Researcher: Which surface does the binder cover? The target is a MarR-family DNA-binding transcriptional regulator from Actinomycetes, and the binder is a nanobody, numbered sequentially rather than by an antibody scheme.

Target: MVDVDPLTSEEQAVWRPLTRIITVLPRALDDQFVNDTGVSMTDYTVLVSLSEAPGGWLRLTDLAKVTALSLSRISRVVDGLVKRGLVGKSRCPSDRRAANATLTELGHRKLVAAYPGHLARVRAYLFDHLTPGEVAAAGPILARLAAALEPPEPNGAERMAPVPPEPTEESTKASTKAES

Starting nanobody: EVQLVESGGGVVQPGRSLRLSCAASGFKIRLNNMHWVRQAPGKGLEWIGNIGFIGKTNYNPSLKSLVTISRDDSTNTLYLQMNSLRAEDTAIYYCARRKLPDDDDDDDDSYFTYWGKGTLVTVSS

Structure prediction before any mutation:
């Protein structure tokens, strides 16, 4: 049996509030968000992740990592978003069995419409309670902890090369023409 | 009426830094996935990086430590900071906006990208 030291009082002072935040915050954010927008925080996270991706798309395996959901669960989430026209689904060019999710214009508009209300709640729950100095101090600490929880990157070089905005002279006829 | 105008190019010595600007009109940079791309003489286009809707950046791995993309929402301007410039960084630099598909199922050829006119950077002693 491995001996494990108990948490110190200082460590407990971090751990206890952290576990409360982990328990309470997701529900608080999701409850009002769904009522206001018709999409869950999981849906929103998918849309945001796609909006940040260079090509406007991600593999479902990458989405599963971001949301901390199983691949089967994220596939069901994406299928629901596809039915609503917020996301498109396609096969991965480098692996025909893998699927990609692509942000649509409607999905982007949903994201833009939802963002101000989400941001206001993030400020109300978190950043309105912190000084600028506390924010600056917390960022590096939380980034280190978050990185320790993430699985190793599968392959940085294999992450799909950004397709746009490269004008491809060959297969696309309209996608590179963007003059006044 | 989407328009993108790059500026800040010119002749610069190796080892120096340069900041390029891209002024946008007809849309809000803040609300879009914006890109920097370059084309060296006689070469194909090379993607530099992007900045997404909520501000996440991604960079071409070969350039990651040399460039930084940022934006200023109040002036609707996209920036590219380039450091430690080398002769091989000589190129026309473009900013671009990716247009998203209208449909989620089958959008066979309605994909668009909006480009600026480019600004020339020459790295030369």
């Amino acid at each position: 049996m491995v001996d494990v030291d108990p948490l110190t009082s200082e460590e407990q002072a971090v751990w206890r509030p952290l576990t409360r935040i982990i328990t309470v915050l997701p529900r608080a954010l999701d409850d009002q968000f769904v009522n206001d927008t018709g999409v869950s925080m999981t849906d929103y996270t998918v849309l945001v992740s796609l909006s940040e991706a260079p090509g406007g798309w991600l593999r479902l395996t990458d989405l599963a990592k971001v949301t901390a959901l199983s691949l089967s669960r994220i596939s069901r989430v994406v299928d629901g978003l596809v039915k609503r026209g917020l996301v498109g689904k396609s096969r991965c060019p480098s692996d025909r069995r893998a699927a990609n999710a692509t942000l649509t214009e409607l999905g982007h508009r949903k994201l833009v419409a939802a963002y101000p209300g989400h941001l206001a709640r993030v400020r109300a729950y978190l950043f309105d309670h912190l000084t600028p100095g506390e924010v600056a101090a917390a960022g590096p600490i939380l980034a280190r902890l978050a990185a320790a929880l993430e699985p190793p990157e599968p392959n940085g070089a294999e992450r799909m090369a950004p397709v746009p905005p490269e004008p491809t002279e060959e297969s696309t006829k309209a996608s590179t023409k963007a003059e006044s | 009426e989407v328009q993108l105008v790059e500026s800040g190019g010119g002749v610069v010595q190796p080892g120096r830094s340069l900041r390029l600007s891209c002024a946008a009109s007809g849309f809000k940079i803040r609300l879009n996935n914006m890109h920097w791309v370059r084309q060296a003489p006689g070469k194909g286009l090379e993607w530099i990086g992007n900045i997404g809707f909520i501000g996440k950046t991604n960079y071409n791995p070969s350039l990651k430590s040399l460039v930084t993309i940022s934006r200023d929402d109040s002036t609707n301007t996209l920036y590219l900071q380039m450091n430690s410039l080398r002769a091989e960084d000589t190129a026309i630099y473009y900013c671009a906006r990716r247009k998203l598909p209208d449909d989620d199922d089958d959008d066979d050829d309605s994909y668009f990208t909006y480009w600026g006119k480019g600004t020339l950077v020459t790295v030369s002693s």

Modeller: It covers two helical stretches and nearby loops. In CDR2, the binder's Phe53 and Ile54 lie on a hydrophobic patch formed by target Val48, Leu111, Val112 and Tyr115. Binder Asn33, His35, Asn50, Asn58 and Arg98 hydrogen-bond to the target backbone from Glu52 to Gly55. In CDR3, Leu100 and Pro101 rest along target Thr102 to Glu105. All structures and outcomes here are computed, not measured experimentally.

Researcher: In what direction, if any, would G55S, A96V and P101T move binding?

Modeller: Sharply downward, by prediction, with no reliable pose. Binder Gly55 only grazes the target and Ala96 makes no lasting contact, but Pro101 sits against target Thr102 and shares a backbone hydrogen bond with Glu105. Losing proline's rigidity may unsettle CDR3.

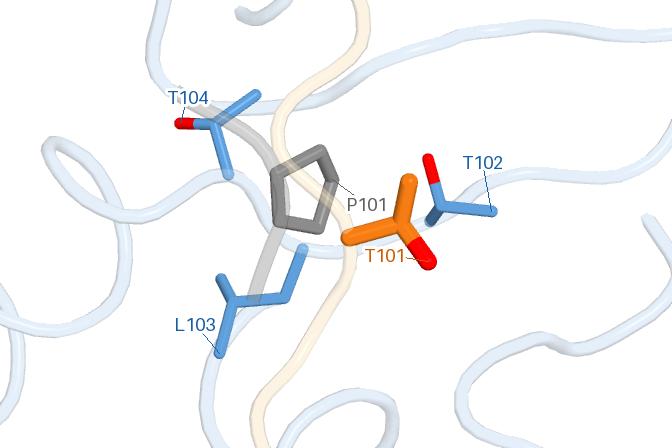
P101T beside target Thr102, Leu103 and Thr104, with the old side chain gray, the new one orange and the target blue. Dashes in these pictures mark polar contacts in a single prediction; the text follows the consensus of the predictions, so the two can differ.

Researcher: Could N33I, G55H and Y111N give a tighter hold?

Modeller: No, the predicted hold is much looser, and the placement uncertain. Isoleucine cannot reproduce binder Asn33's hydrogen bond to target Ala53, and asparagine offers target Pro164 less surface than tyrosine does. Either could contribute.

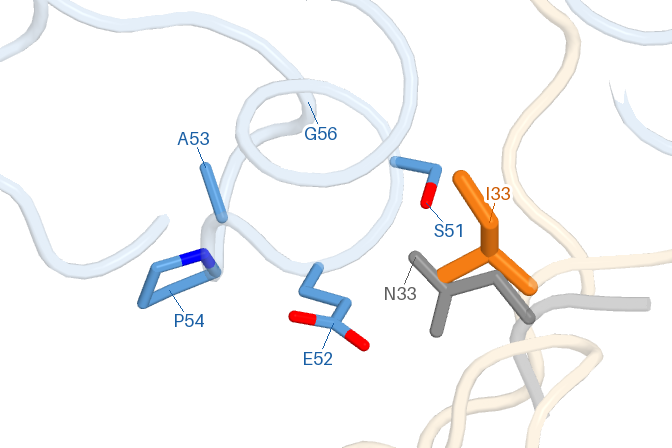
N33I near target Glu52, Ala53 and Pro54.

Researcher: Does the variant with N33Y, G55S and R98T lose or gain affinity?

Modeller: It loses a great deal of predicted affinity. Binder Asn33 and Arg98 bond to the backbone of target Ala53 and Gly55, respectively. Replacing both may release that loop, though no dependable structure shows this.

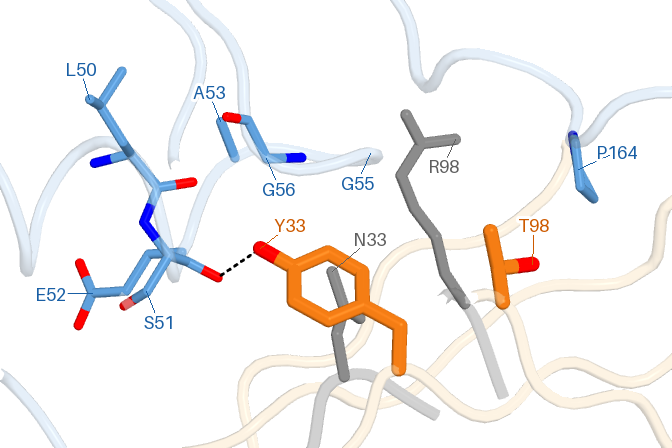
N33Y and R98T around target Ala53, Gly55 and Gly56.

Researcher: True or false: R30Y, L31D and F112Y change binding very little.

Modeller: False; modelled binding deteriorates badly, leaving no trustworthy pose. Binder Arg30 and Phe112 contribute little contact, whereas Leu31 leans on target Val112. A charged aspartate probably suits that hydrophobic neighbor poorly.

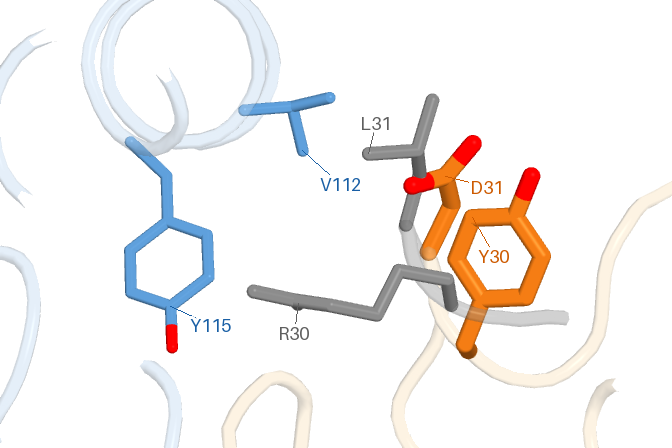
L31D and R30Y near target Val112 and Tyr115.

Researcher: By your best estimate, do L31I and F53D strengthen, weaken or preserve binding?

Modeller: They greatly weaken predicted binding, and no convincing complex forms. L31I is conservative, but F53D removes the ring covering target Leu111, Val112 and Tyr115. Burying a carboxylate there would probably be costly.

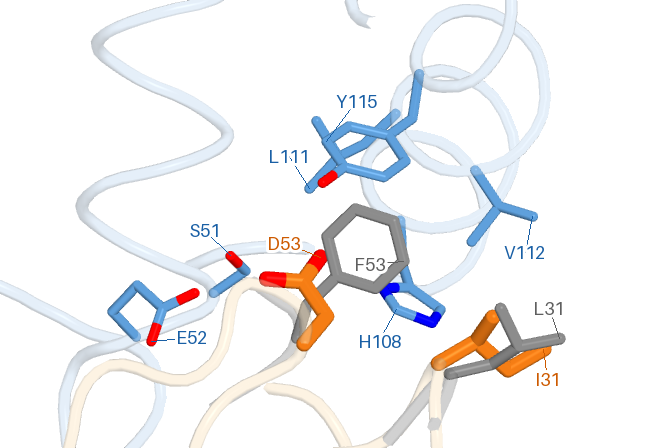
F53D and L31I, overlaid on the earlier pose, near target Leu111, Val112 and Tyr115.

Researcher: Would ordering G52K, R98F and Y111V give me a better binder?

Modeller: No, a far worse one is expected, with its position unresolved. Binder Gly52 lies close to target Ser51 and Glu52, where lysine may not fit. The variant also gives up the arginine bonded to target Gly55 and the tyrosine against Pro164, so the cause is unclear.

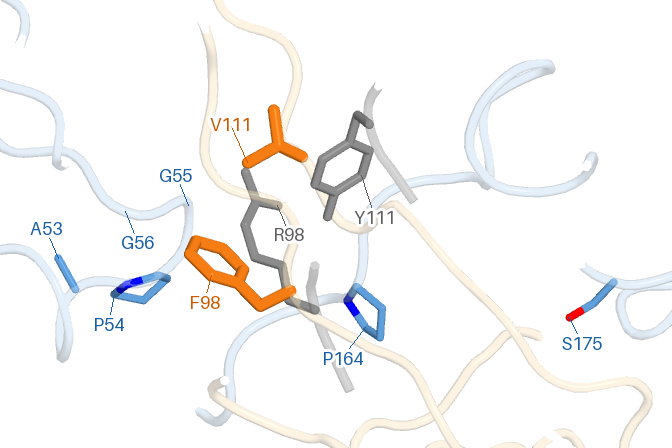
R98F and Y111V near target Gly55 and Pro164.

Researcher: Which way would N50E and D105E move binding?

Modeller: Neither way; predicted binding stays about level, so the starting design remains the incumbent. Binder Asn50 bonds to target Glu52's backbone, while Glu50 bonds to target Gly55's instead. The pose shifts, and binder Asn33 and His35 lose their hydrogen bonds, suggesting these are dispensable. Binder position 105 has no stable contact either way.

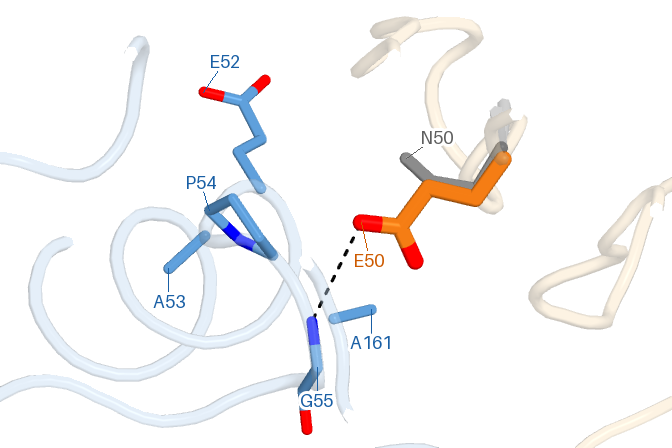
N50E beside target Glu52, Pro54 and Gly55.

Researcher: Could N50T, G52Y and F53V tighten the hold?

Modeller: No, the computed hold is far looser, without a credible pose. Tyrosine may crowd target Ser51 and Glu52, threonine may fall short of that glutamate's backbone, and valine offers the hydrophobic patch less cover than phenylalanine.

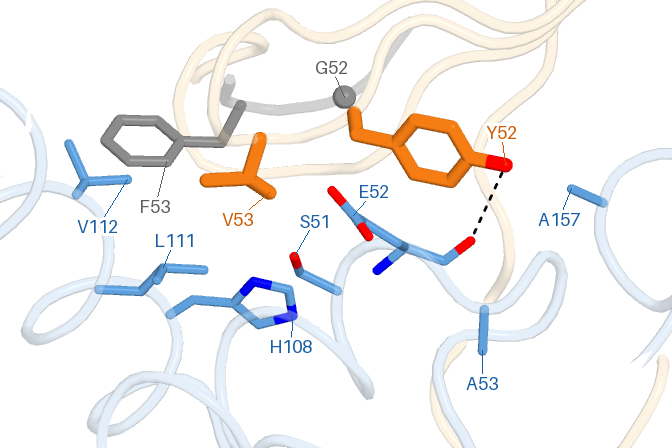
F53V and G52Y near target Ser51, Glu52 and Leu111.

Researcher: Do N33I, F53R and T113I lose or gain affinity against the incumbent?

Modeller: They lose heavily in predicted affinity, and the binder cannot be placed reliably. Its Thr113 is peripheral, so likelier causes are arginine's charge on the hydrophobic patch and the missing hydrogen-bond donor for target Ala53.

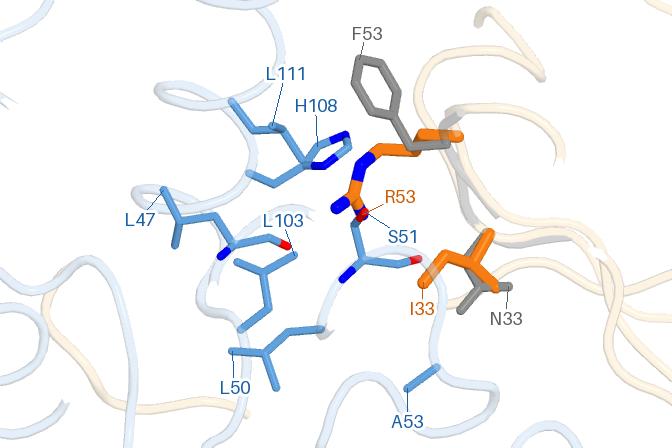
F53R and N33I, overlaid on the earlier pose, near target Ala53, His108 and Leu111.

Researcher: True or false: L100F and Y111N change binding very little.

Modeller: True, as modelled, and the incumbent stays. Binder Phe100 covers target Leu103, Thr104, Glu105 and His108 just as leucine does, so a ring seems tolerated. Binder Asn111 lets go of target Pro164, while in the shifted pose binder Gly55 gains a backbone hydrogen bond to target Glu52, perhaps compensating.

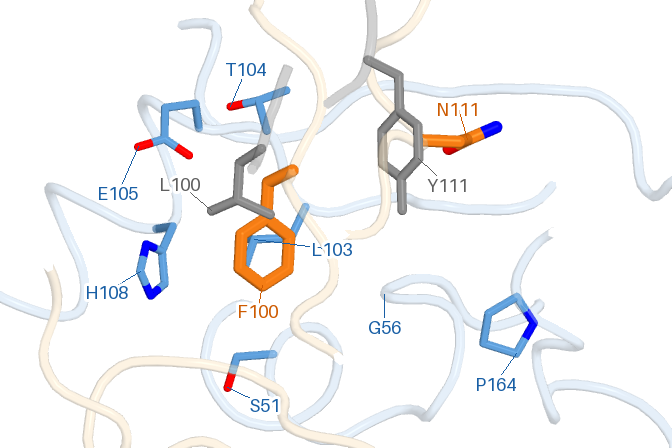
L100F and Y111N near target Leu103, His108 and Pro164.

Researcher: Would you estimate that F53Y, N58S and D109Y strengthen, weaken or preserve binding?

Modeller: They weaken it, by prediction. Binder Tyr53 still meets target Leu111 and Tyr115 but loses Val112 and the hydrogen bond to Glu52. The binder's shorter Ser58 also loses its bond to that glutamate, and Tyr109 only brushes target Ser90.

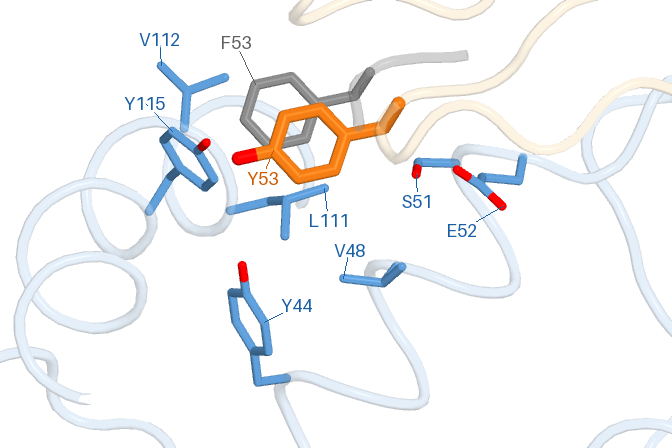
F53Y among target Leu111, Val112 and Tyr115.

Researcher: Would ordering N33E and L100Y get me a better binder?

Modeller: Yes, a better one is predicted, and it becomes the incumbent. Binder Tyr100 keeps leucine's partners, target Leu103 to Glu105 and His108, perhaps covering them more fully. Binder Glu33 drops the bond to target Ala53, but the pose moves and binder Tyr111 bonds to target Gly55's backbone. Neither substitution can be credited alone.

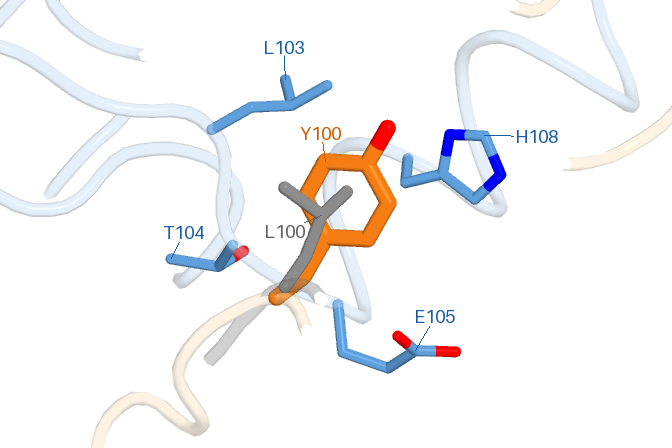
L100Y against target Leu103, Thr104, Glu105 and His108.

Researcher: In what direction would adding G52A, D103P and D108Y move binding?

Modeller: Upward, by prediction, so all three carry forward. Binder Ala52 now rests against target Glu52, where glycine has no stable contact; a methyl may fit where lysine or tyrosine would crowd. Binder Pro103 and Tyr108, like the aspartates they replace, make no lasting contact here. The framework also settles against target Ala161, Val163 and Pro164.

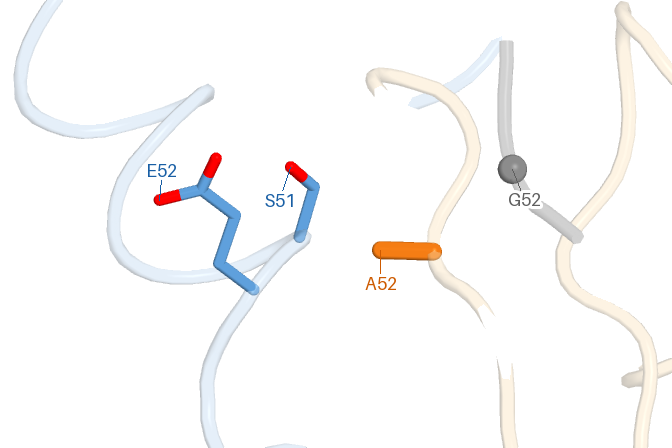
G52A beside target Ser51 and Glu52.

Researcher: Could F53Y, N58Y and Y114R give this incumbent a tighter hold?

Modeller: No, a much looser one is computed. Binder Tyr53 and Tyr58 retain their predecessors' partners, so their contacts don't explain it. Binder Arg114 loses tyrosine's contact with target Thr172, and some packing against target Val163 and Pro164 disappears, which may contribute.

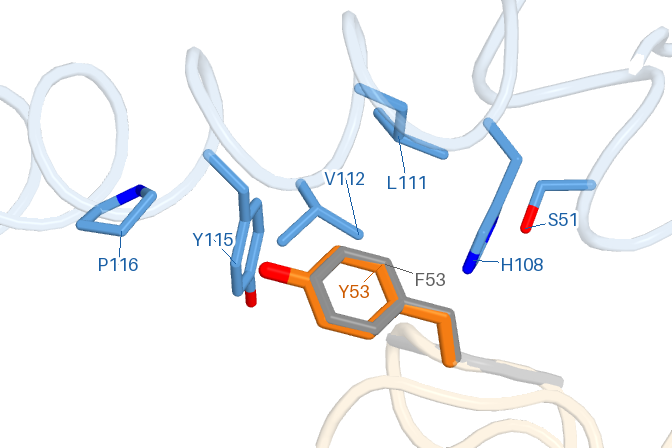
F53Y near target His108, Leu111, Val112 and Tyr115.

Researcher: Is affinity lost or gained with F53E, I54L and Y114T?

Modeller: Much predicted affinity is lost, and no pose is dependable. Glutamate puts charge on the hydrophobic patch, a plausible cause. The other substitutions alter the side chains touching target Val48, Tyr115 and Thr172, and could add to it.

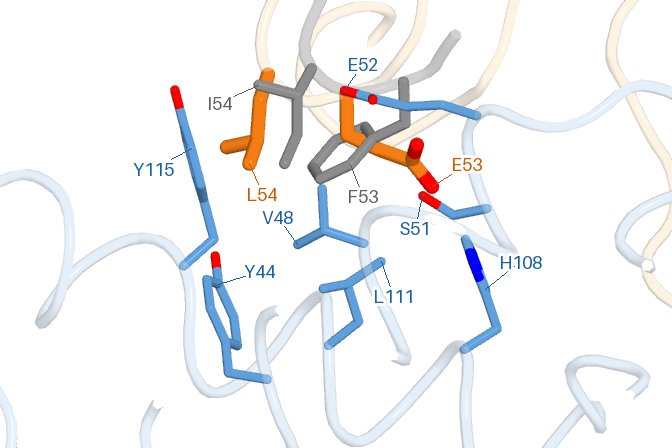
F53E and I54L near target Val48, Leu111 and Tyr115.

Researcher: True or false: F53H, K56R and Y111L leave binding nearly unchanged.

Modeller: False; computed binding deteriorates steeply. Binder Arg56 gains a salt bridge to target Glu52, but the smaller, more polar His53 loses target His108 and Tyr115. Binder Leu111 lacks tyrosine's hydroxyl and loses the bonds to target Gly55 and Gly56. The salt bridge apparently cannot repay these losses.

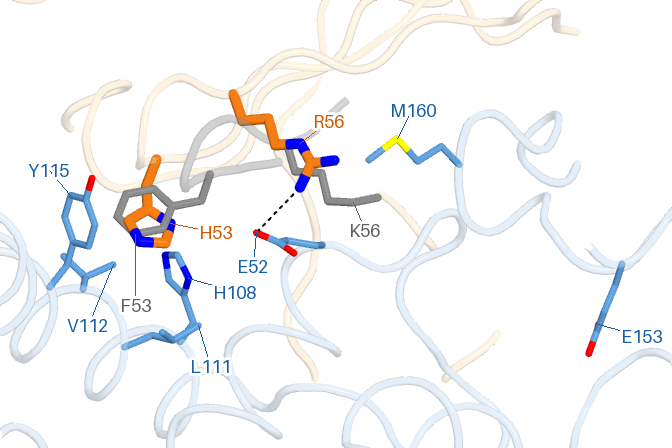
F53H and K56R near target Glu52, Leu111 and Val112.

Researcher: What is your estimate for K28T, R98F and T113D: stronger, weaker or preserved binding?

Modeller: Stronger, by prediction, and they are kept. Binder Phe98 lies against target Gly55, whereas the incumbent's arginine only skims the target; a flat ring may suit glycine's exposed backbone. Binder Glu33 gains a hydrogen bond to that same glycine as the pose shifts. Binder Thr28 and Asp113 make little or no contact, though their effects aren't separated.

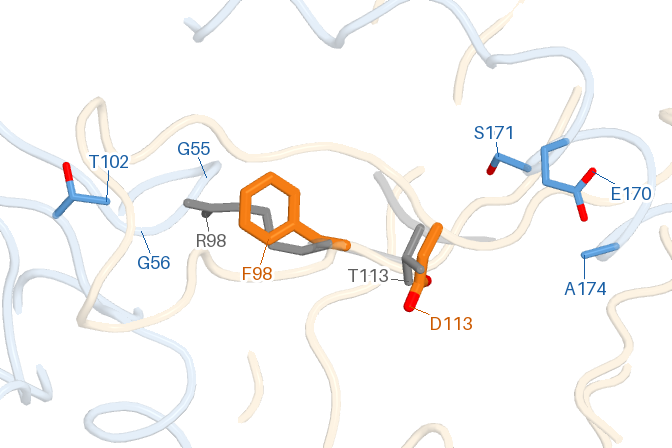
T113D and R98F near target Gly55, Ser171 and Ala174.

Researcher: Which design is best overall?

Modeller: The one carrying K28T, N33E, G52A, R98F, L100Y, D103P, D108Y and T113D. Its predicted binding is far better than the starting design's, and its interface is confidently modelled.

Final nanobody: EVQLVESGGGVVQPGRSLRLSCAASGFTIRLNEMHWVRQAPGKGLEWIGNIAFIGKTNYNPSLKSLVTISRDDSTNTLYLQMNSLRAEDTAIYYCARFKYPDPDDDDYDSYFDYWGKGTLVTVSS

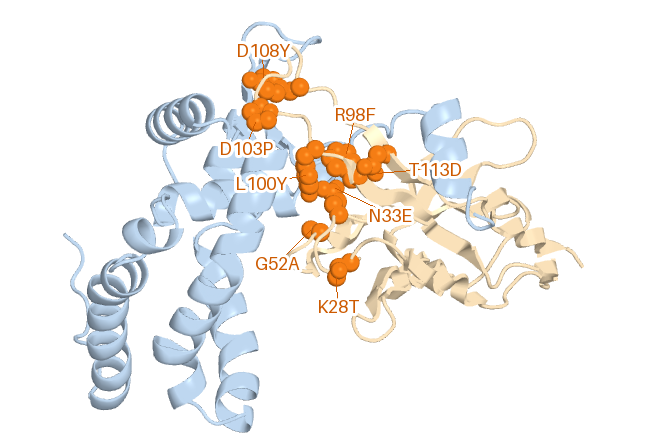
The final complex, with the target pale blue, the binder pale orange and the substituted side chains as orange spheres.

Researcher: What does this target want from a binder?

Modeller: The predictions favor hydrophobic cover for target Val48, Leu111, Val112 and Tyr115, supplied by binder Phe53 and Ile54. Every variant replacing Phe53 fares worse, even with tyrosine, although each carries other substitutions too.

Around target Glu52 to Gly55, they favor a small alanine at binder position 52, hydrogen bonds to the backbone from binder Glu33 and Asn58, and ring packing from binder Trp47 and Phe98. Context matters, since R98F also appears in a far worse variant.

In CDR3, they favor a large side chain such as Tyr100 beside a rigid Pro101, together lining target Thr102 to Glu105. In the final model, binder Pro103 and Tyr108 extend that surface to target Leu106 and Gly88, while binder Leu45, Phe112 and Trp115 meet the target's proline-rich stretch from Pro164 to Pro167.

They argue against charge at binder positions 31 and 53, bulk at 52, and replacing binder Gly55, Asn58 or Pro101. Those cautions are inferences, because the substitutions always come in combination.